Shaping a minibinder for a Chloroflexota phosphatase domain

A tryptophan set in a loop is the most distinctive residue of this site, a broad aromatic surface among many polar and charged neighbours. It belongs to the target, a phosphotyrosine protein phosphatase I domain-containing protein from Chloroflexota.

Target sequence: MPAILFICTANQFRSPIAAASFAQKLSASRTPDTWRVASAGTWTSAGLAAHPKAVAAAAPLGLDISNHQTQEVNSGFISEFDLIVVMEKNHKESLELEFSQTAGRIIVLGQIANVPNGEIPDPAKEGFDNSDQVAELIQDAINRTFSKLVQLTLLIHDGFSPII

Starting binder, 64 residues: MSKPERLFNVMERVIEFLLEDKELGELYKKLKERKKKGEITREDVEEFKKAIHRAYQRMIKKNQ

Predicted complex (target, then binder):
Amino acid sequence: MPAILFICTANQFRSPIAAASFAQKLSASRTPDTWRVASAGTWTSAGLAAHPKAVAAAAPLGLDISNHQTQEVNSGFISEFDLIVVMEKNHKESLELEFSQTAGRIIVLGQIANVPNGEIPDPAKEGFDNSDQVAELIQDAINRTFSKLVQLTLLIHDGFSPII
Amino acid sequence: MSKPERLFNVMERVIEFLLEDKELGELYKKLKERKKKGEITREDVEEFKKAIHRAYQRMIKKNQ
């Protein structure tokens, strides 16, 4: 079963929206395959809800994350996934340092989507004032890169090492 | 440079906007002194992760 993991810091805004966006696009596609689509945080606790501003920003986009519970990244969990998609270059750097088995399987969403500065900004840095814009940026980035994300996930799943 | 120190350096870059949090700011000062001595440990990194998480949650609640 192809497995894709979206990671941000807290797993309360960016990564649950990215996972929901990918699942939305996947559901609208004609793929017969069953996929595992999940999200996690580099520095969070398990079982927390999504941020209220994330839920509110996602709803107009057709994304329901109201039942989201945070997941912590650990060695066993991250090893269950084929492709890992992060929001920031620092996320990739820290994951590769801590979990060497992830080398070659981590991409930065903003780089593959060619967004400004190559990163998805953390809304917490702006007091969540840009929540709607960040949510829209994520959905657009996922929609524009969907075919590439699918292809990379399947390539890794089938035992090929992508050159990323 | 040790793996825990390399992780601390990445974490430092990510958390700059949280340093006004009293608990995290005090721990950061302590860890900076340990870094100067080359004494950052895996336990220090784990303590720092937990403090970052608590600081992040306090900031989120303040902005709700």

The binder meets the target mainly through helices 1 and 3, both of which touch that tryptophan, W43. All structures and binding effects described here are computed, not measured. Each candidate makes one replacement in the parent sequence, the best binder up to that point.

What does K49I do in helix 3, where the binder's lysine rests on target W43 and forms a salt bridge with target E98?

Prediction: The candidate is predicted to bind more weakly. It cannot be placed reliably on the target, but isoleucine has no charge to pair with E98, which may account for the loss.

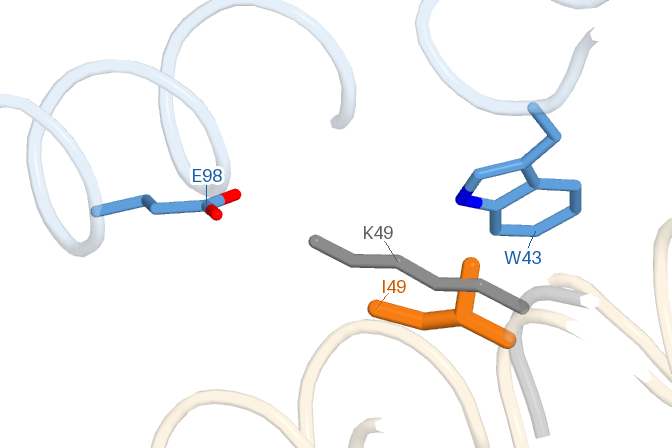
K49I beside target W43 and E98, with the old side chain in gray, the new one in orange and target residues in blue. Dashes in these pictures mark polar contacts in a single prediction; only those that persist from model to model count as bonds in the text.

How does M59L fare, replacing a helix 3 methionine that lies against target A124?

Prediction: The replacement is predicted to be neutral and is not kept. Leucine touches A124 too, apparently serving much as methionine does.

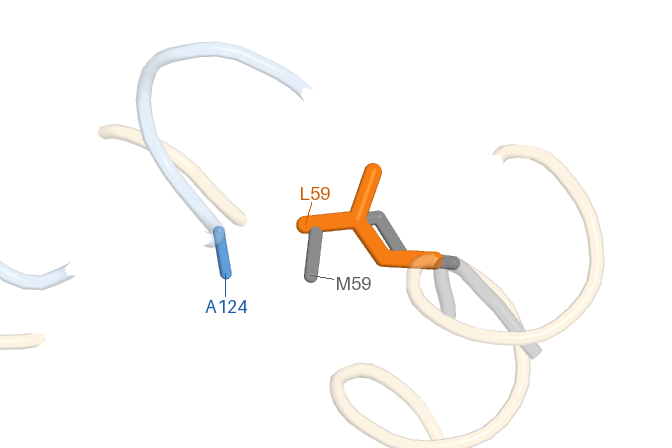
M59L with target A124.

Does I52L matter, given that this helix 3 isoleucine sits against target W43?

Prediction: Predicted binding is weaker. No dependable model of the complex emerges, so it is only a guess that leucine's different branching fits the ring less well.

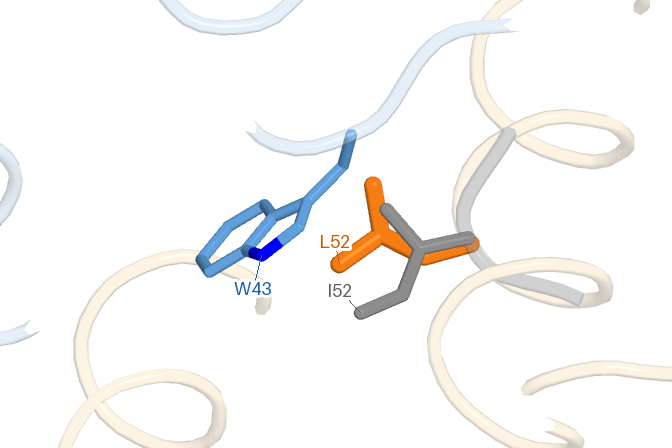
I52L next to target W43.

What follows from Y56A in helix 3, where the tyrosine contacts target A10 and A124 and hydrogen bonds to target D122?

Prediction: The result is a large predicted loss. The candidate's placement is uncertain, but alanine has neither ring nor hydroxyl, so it probably gives up both the packing and the hydrogen bond.

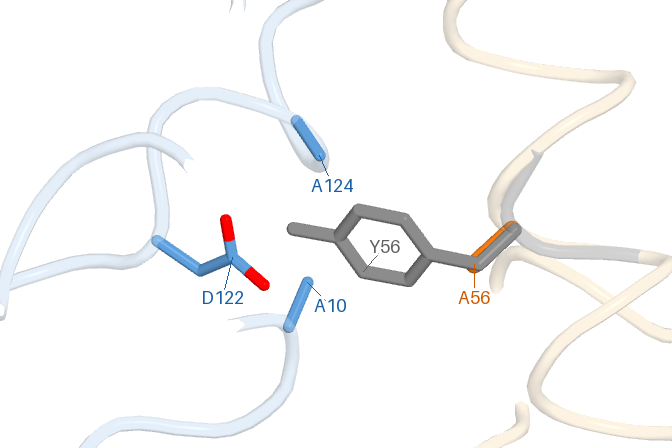
Y56A laid onto the parent's pose, with target A10, D122 and A124.

What about L7Y, at a helix 1 leucine that touches target S94 and L97?

Prediction: Predicted binding is about the same, and leucine stays. Tyrosine contacts target W43, S94 and E98, hydrogen bonding to W43 and E98. It leaves L97, however, and binder K3 leaves E98, so gains and losses may cancel.

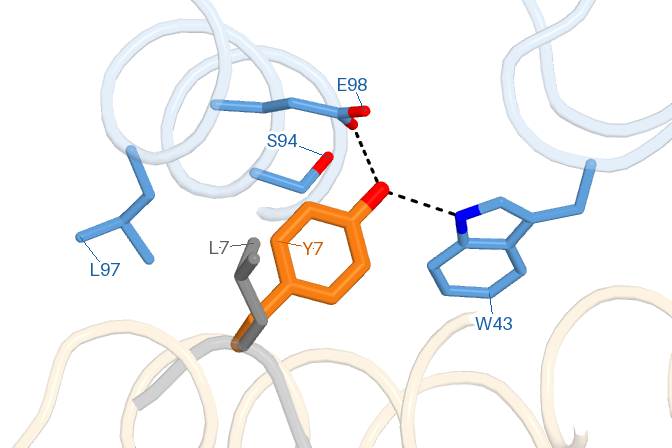
L7Y among target W43, S94, L97 and E98.

How does the binder respond to Q64F, at the terminal loop glutamine lying against target P52?

Prediction: Little change in binding is predicted, and the parent sequence stands. Phenylalanine reaches target H51 as well as P52, while binder L7 and F17 lose touch with target S94 and A124, respectively. Extra packing at a chain end may be worth little.

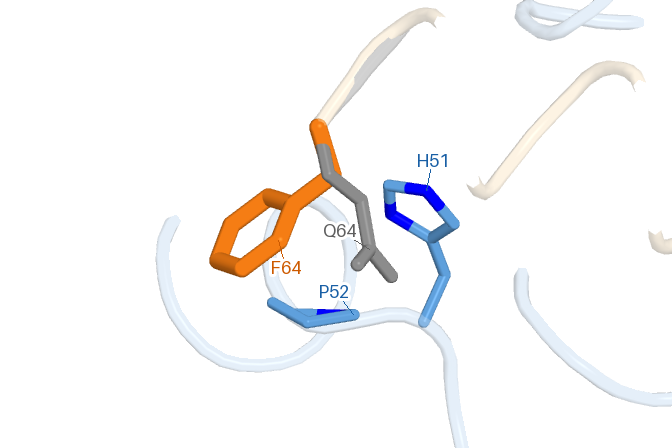
Q64F with target H51 and P52.

What happens with V14E, which puts a charge where a helix 1 valine contacts target W43 and N90?

Prediction: This candidate is predicted to bind far more tightly and becomes the parent sequence. Glutamate keeps both contacts and adds a hydrogen bond to N90, which valine's side chain cannot make. That bond may outweigh the nearby negative charge of target E88, although other helix 1 contacts also shift, with binder K3 and L7 gaining contacts to target E98.

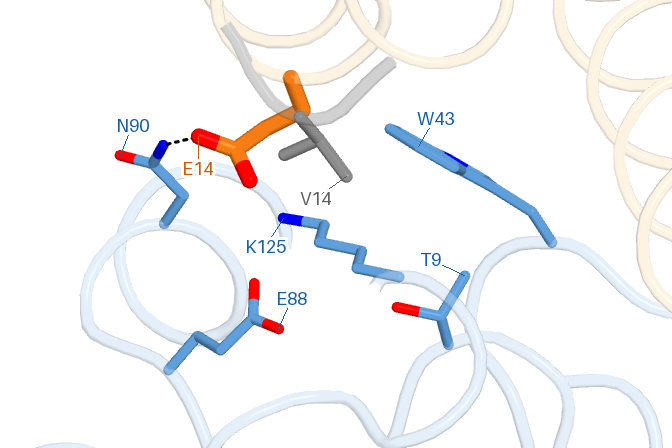
V14E surrounded by target T9, W43, E88, N90 and K125.

What does I52M change, with methionine replacing the helix 3 isoleucine on target W43?

Prediction: It is predicted to be neutral and is not carried forward. Methionine still lies on W43, while binder M11 loses that contact and binder V10 regains target N90. Its flexible chain may adapt to the ring where leucine does not.

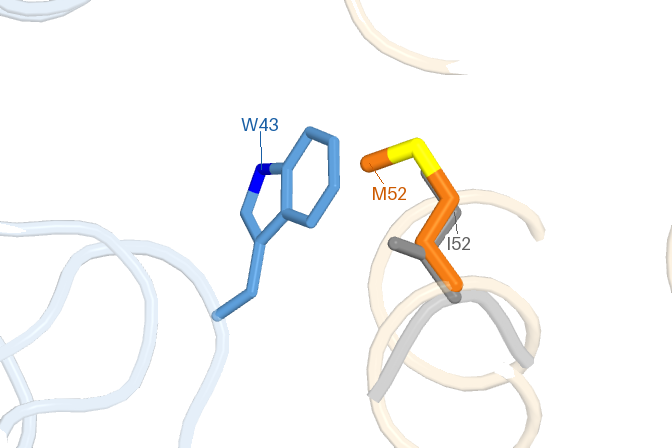
I52M beside target W43.

How does K49R compare, exchanging the helix 3 lysine paired with target E98 for another positive side chain?

Prediction: The replacement is predicted to weaken binding. Arginine settles on target W43 without forming the salt bridge. Together with K49I, this suggests that the position needs a positive charge placed where it can pair with E98.

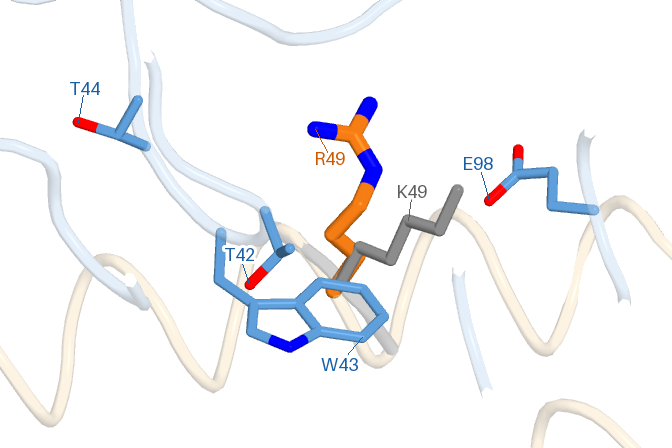
K49R with target T42, W43, T44 and E98.

What comes of L7V, now that this helix 1 leucine touches target L97 and E98?

Prediction: A loss is predicted. Valine holds L97 but not E98, and binder Y56 packs less against target D122. Since tyrosine is tolerated in the earlier parent, valine is probably too short.

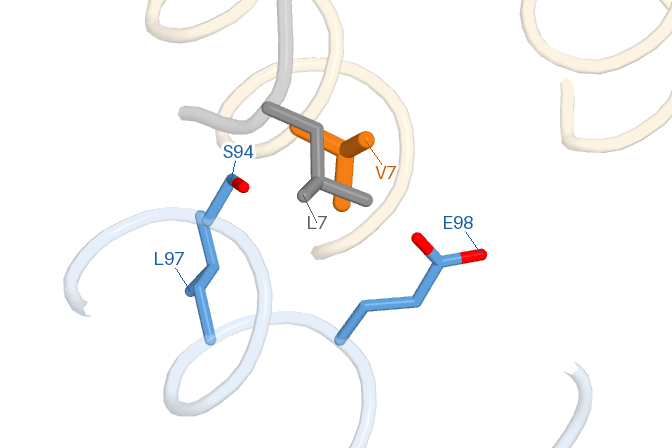
L7V near target S94, L97 and E98.

Does F17Y make a difference, adding a hydroxyl to the helix 1 ring that rests on target K125?

Prediction: Predicted binding is essentially unchanged, so phenylalanine remains. Tyrosine keeps the K125 contact, presumably through the same ring surface, and a new hydrogen bond from binder Q64 to target H51 brings no evident benefit.

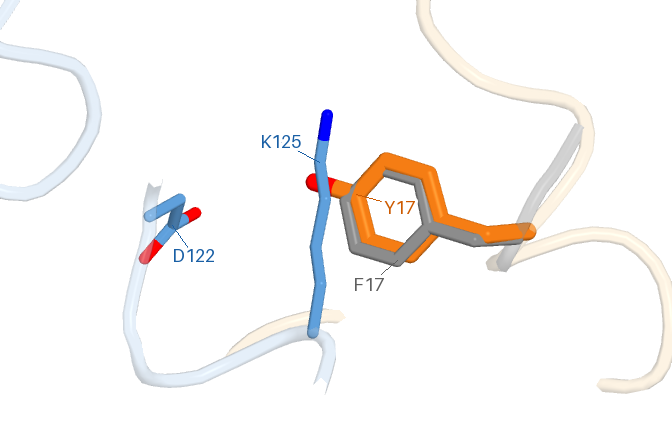
F17Y with target D122 and K125.

What is the effect of M59K, placing a charge where the helix 3 methionine meets target A124?

Prediction: It is predicted to strengthen binding and joins V14E in the parent sequence. Lysine only grazes A124, so its own contacts do not explain the gain. Binder L7, V10 and F17 regain target S94, N90 and A124, respectively, while binder K3 loses its hydrogen bond to the target E98 backbone. The binder may be seated a little differently.

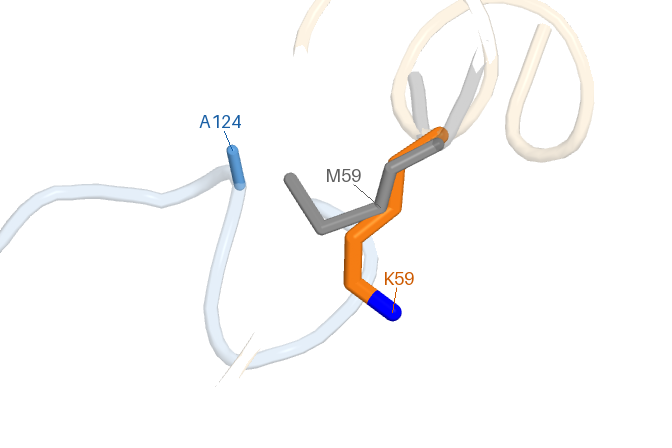
M59K next to target A124.

How does F17E fare, given that the helix 1 phenylalanine now lies across target A124 and K125?

Prediction: Predicted binding is much weaker. Glutamate touches only K125 and forms no salt bridge with it, and binder L7, Y56 and I60 also lose contacts. This patch seems to favor a nonpolar ring over an opposite charge.

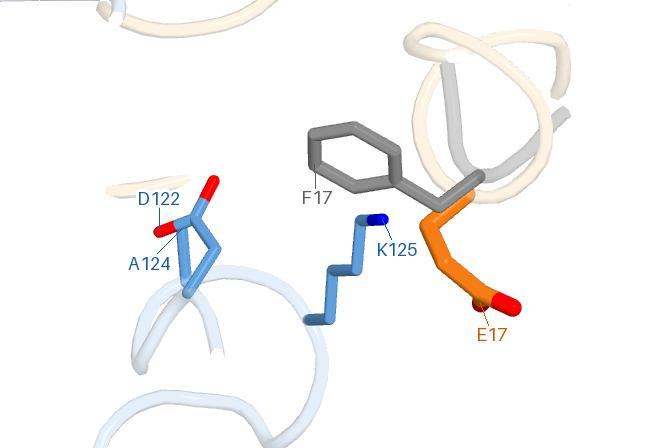
F17E with target D122, A124 and K125.

What does R13M do in helix 1, where arginine packs and hydrogen bonds with target N90 and forms a salt bridge with target E93?

Prediction: The replacement is predicted to be strongly deleterious. Methionine scarcely reaches N90 and makes neither polar interaction, the likely reason for so large a drop.

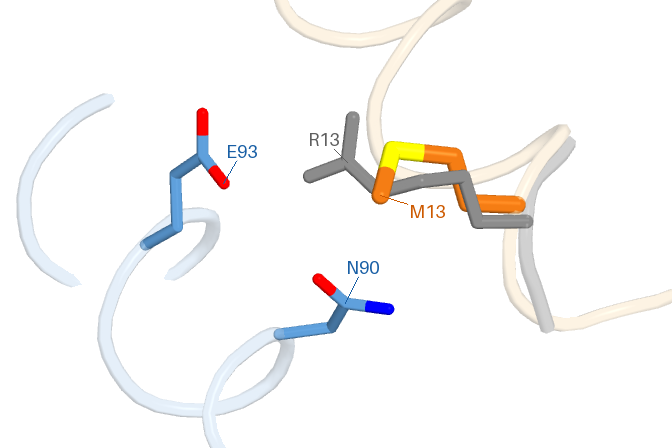
R13M beside target N90 and E93.

What about M11F, which puts an aromatic ring in place of the helix 1 methionine touching target W43?

Prediction: The candidate is predicted to bind more weakly. Phenylalanine keeps W43 and adds target S94, so the contacts offer no explanation. A rigid ring may fit less comfortably than a flexible chain.

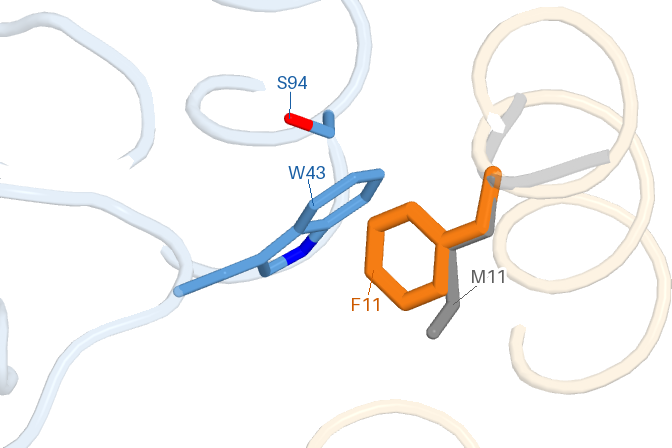
M11F with target W43 and S94.

How does F17Y behave in the present parent sequence, which carries K59 and whose helix 1 phenylalanine touches both A124 and K125 of the target?

Prediction: Here it brings a predicted loss. Tyrosine keeps only K125, and binder Y56 loses its packing with target T9 and D122 and its hydrogen bond to D122. The earlier parent has no contact between F17 and A124 to lose, which may be why the same replacement is neutral there.

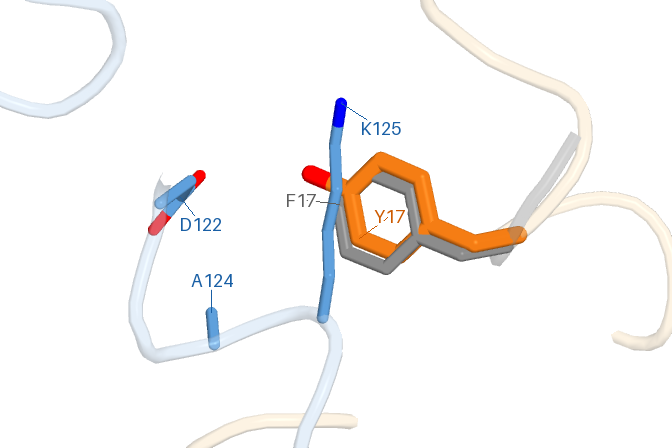
F17Y near target D122, A124 and K125.

What follows from I60L in helix 3, where isoleucine nestles against target H51 and F128 and makes a backbone hydrogen bond to H51?

Prediction: The replacement is predicted to be deleterious. Leucine retains all these contacts, although binder Y56 packs less against target D122. The altered branching may nudge the helix, but the contacts leave the cause unclear.

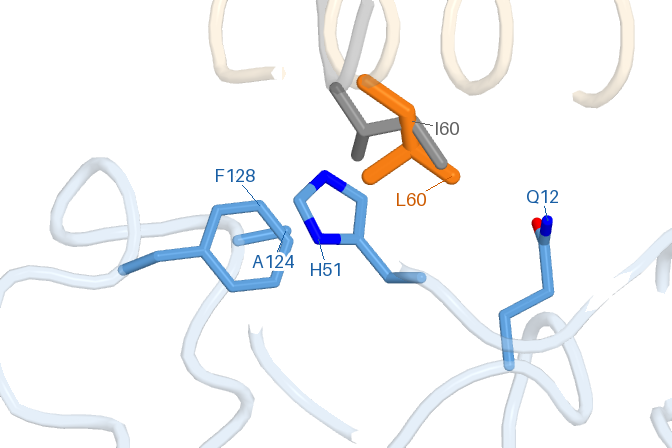
I60L among target Q12, H51, A124 and F128.

The best design overall carries V14E and M59K. It is predicted to bind far more tightly than the starting binder, and its interface is modelled with confidence.

Final sequence: MSKPERLFNVMEREIEFLLEDKELGELYKKLKERKKKGEITREDVEEFKKAIHRAYQRKIKKNQ

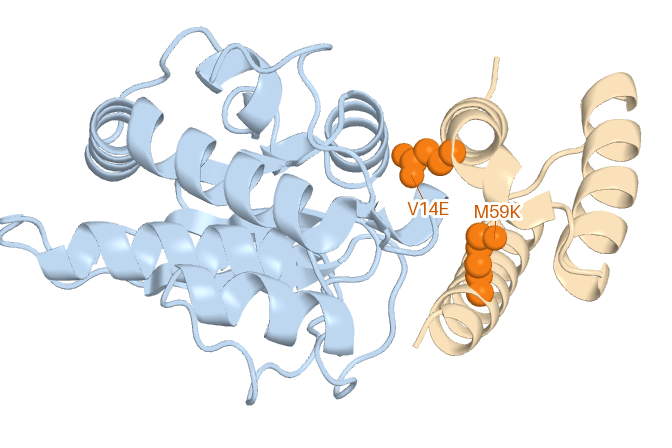
The whole final complex, with the target in pale blue, the binder in pale orange and the side chains that differ from the start as orange spheres.

What does this target want from a binder? On binder helix 1, the predictions favor arginine at 13 for target N90 and E93, and glutamate at 14 against target W43 and N90, though the glutamate's hydrogen bond is absent from the final model. Around that polar pair they favor nonpolar packing: a side chain with at least leucine's reach at 7, methionine at 11 on target W43, and phenylalanine at 17 across target A124 and K125.

On binder helix 3, they favor lysine at 49 for target E98, isoleucine or methionine at 52 on target W43, tyrosine at 56 bonded to target D122, and isoleucine at 60 against target H51 and F128. Lysine is preferred at 59 despite making little contact. The predictions argue most strongly against stripping away the tyrosine at 56, the arginine at 13 or the ring at 17. They also discourage some seemingly mild exchanges: leucine at 52 or 60, arginine at 49, valine at 7, phenylalanine at 11 and, once K59 is present, tyrosine at 17.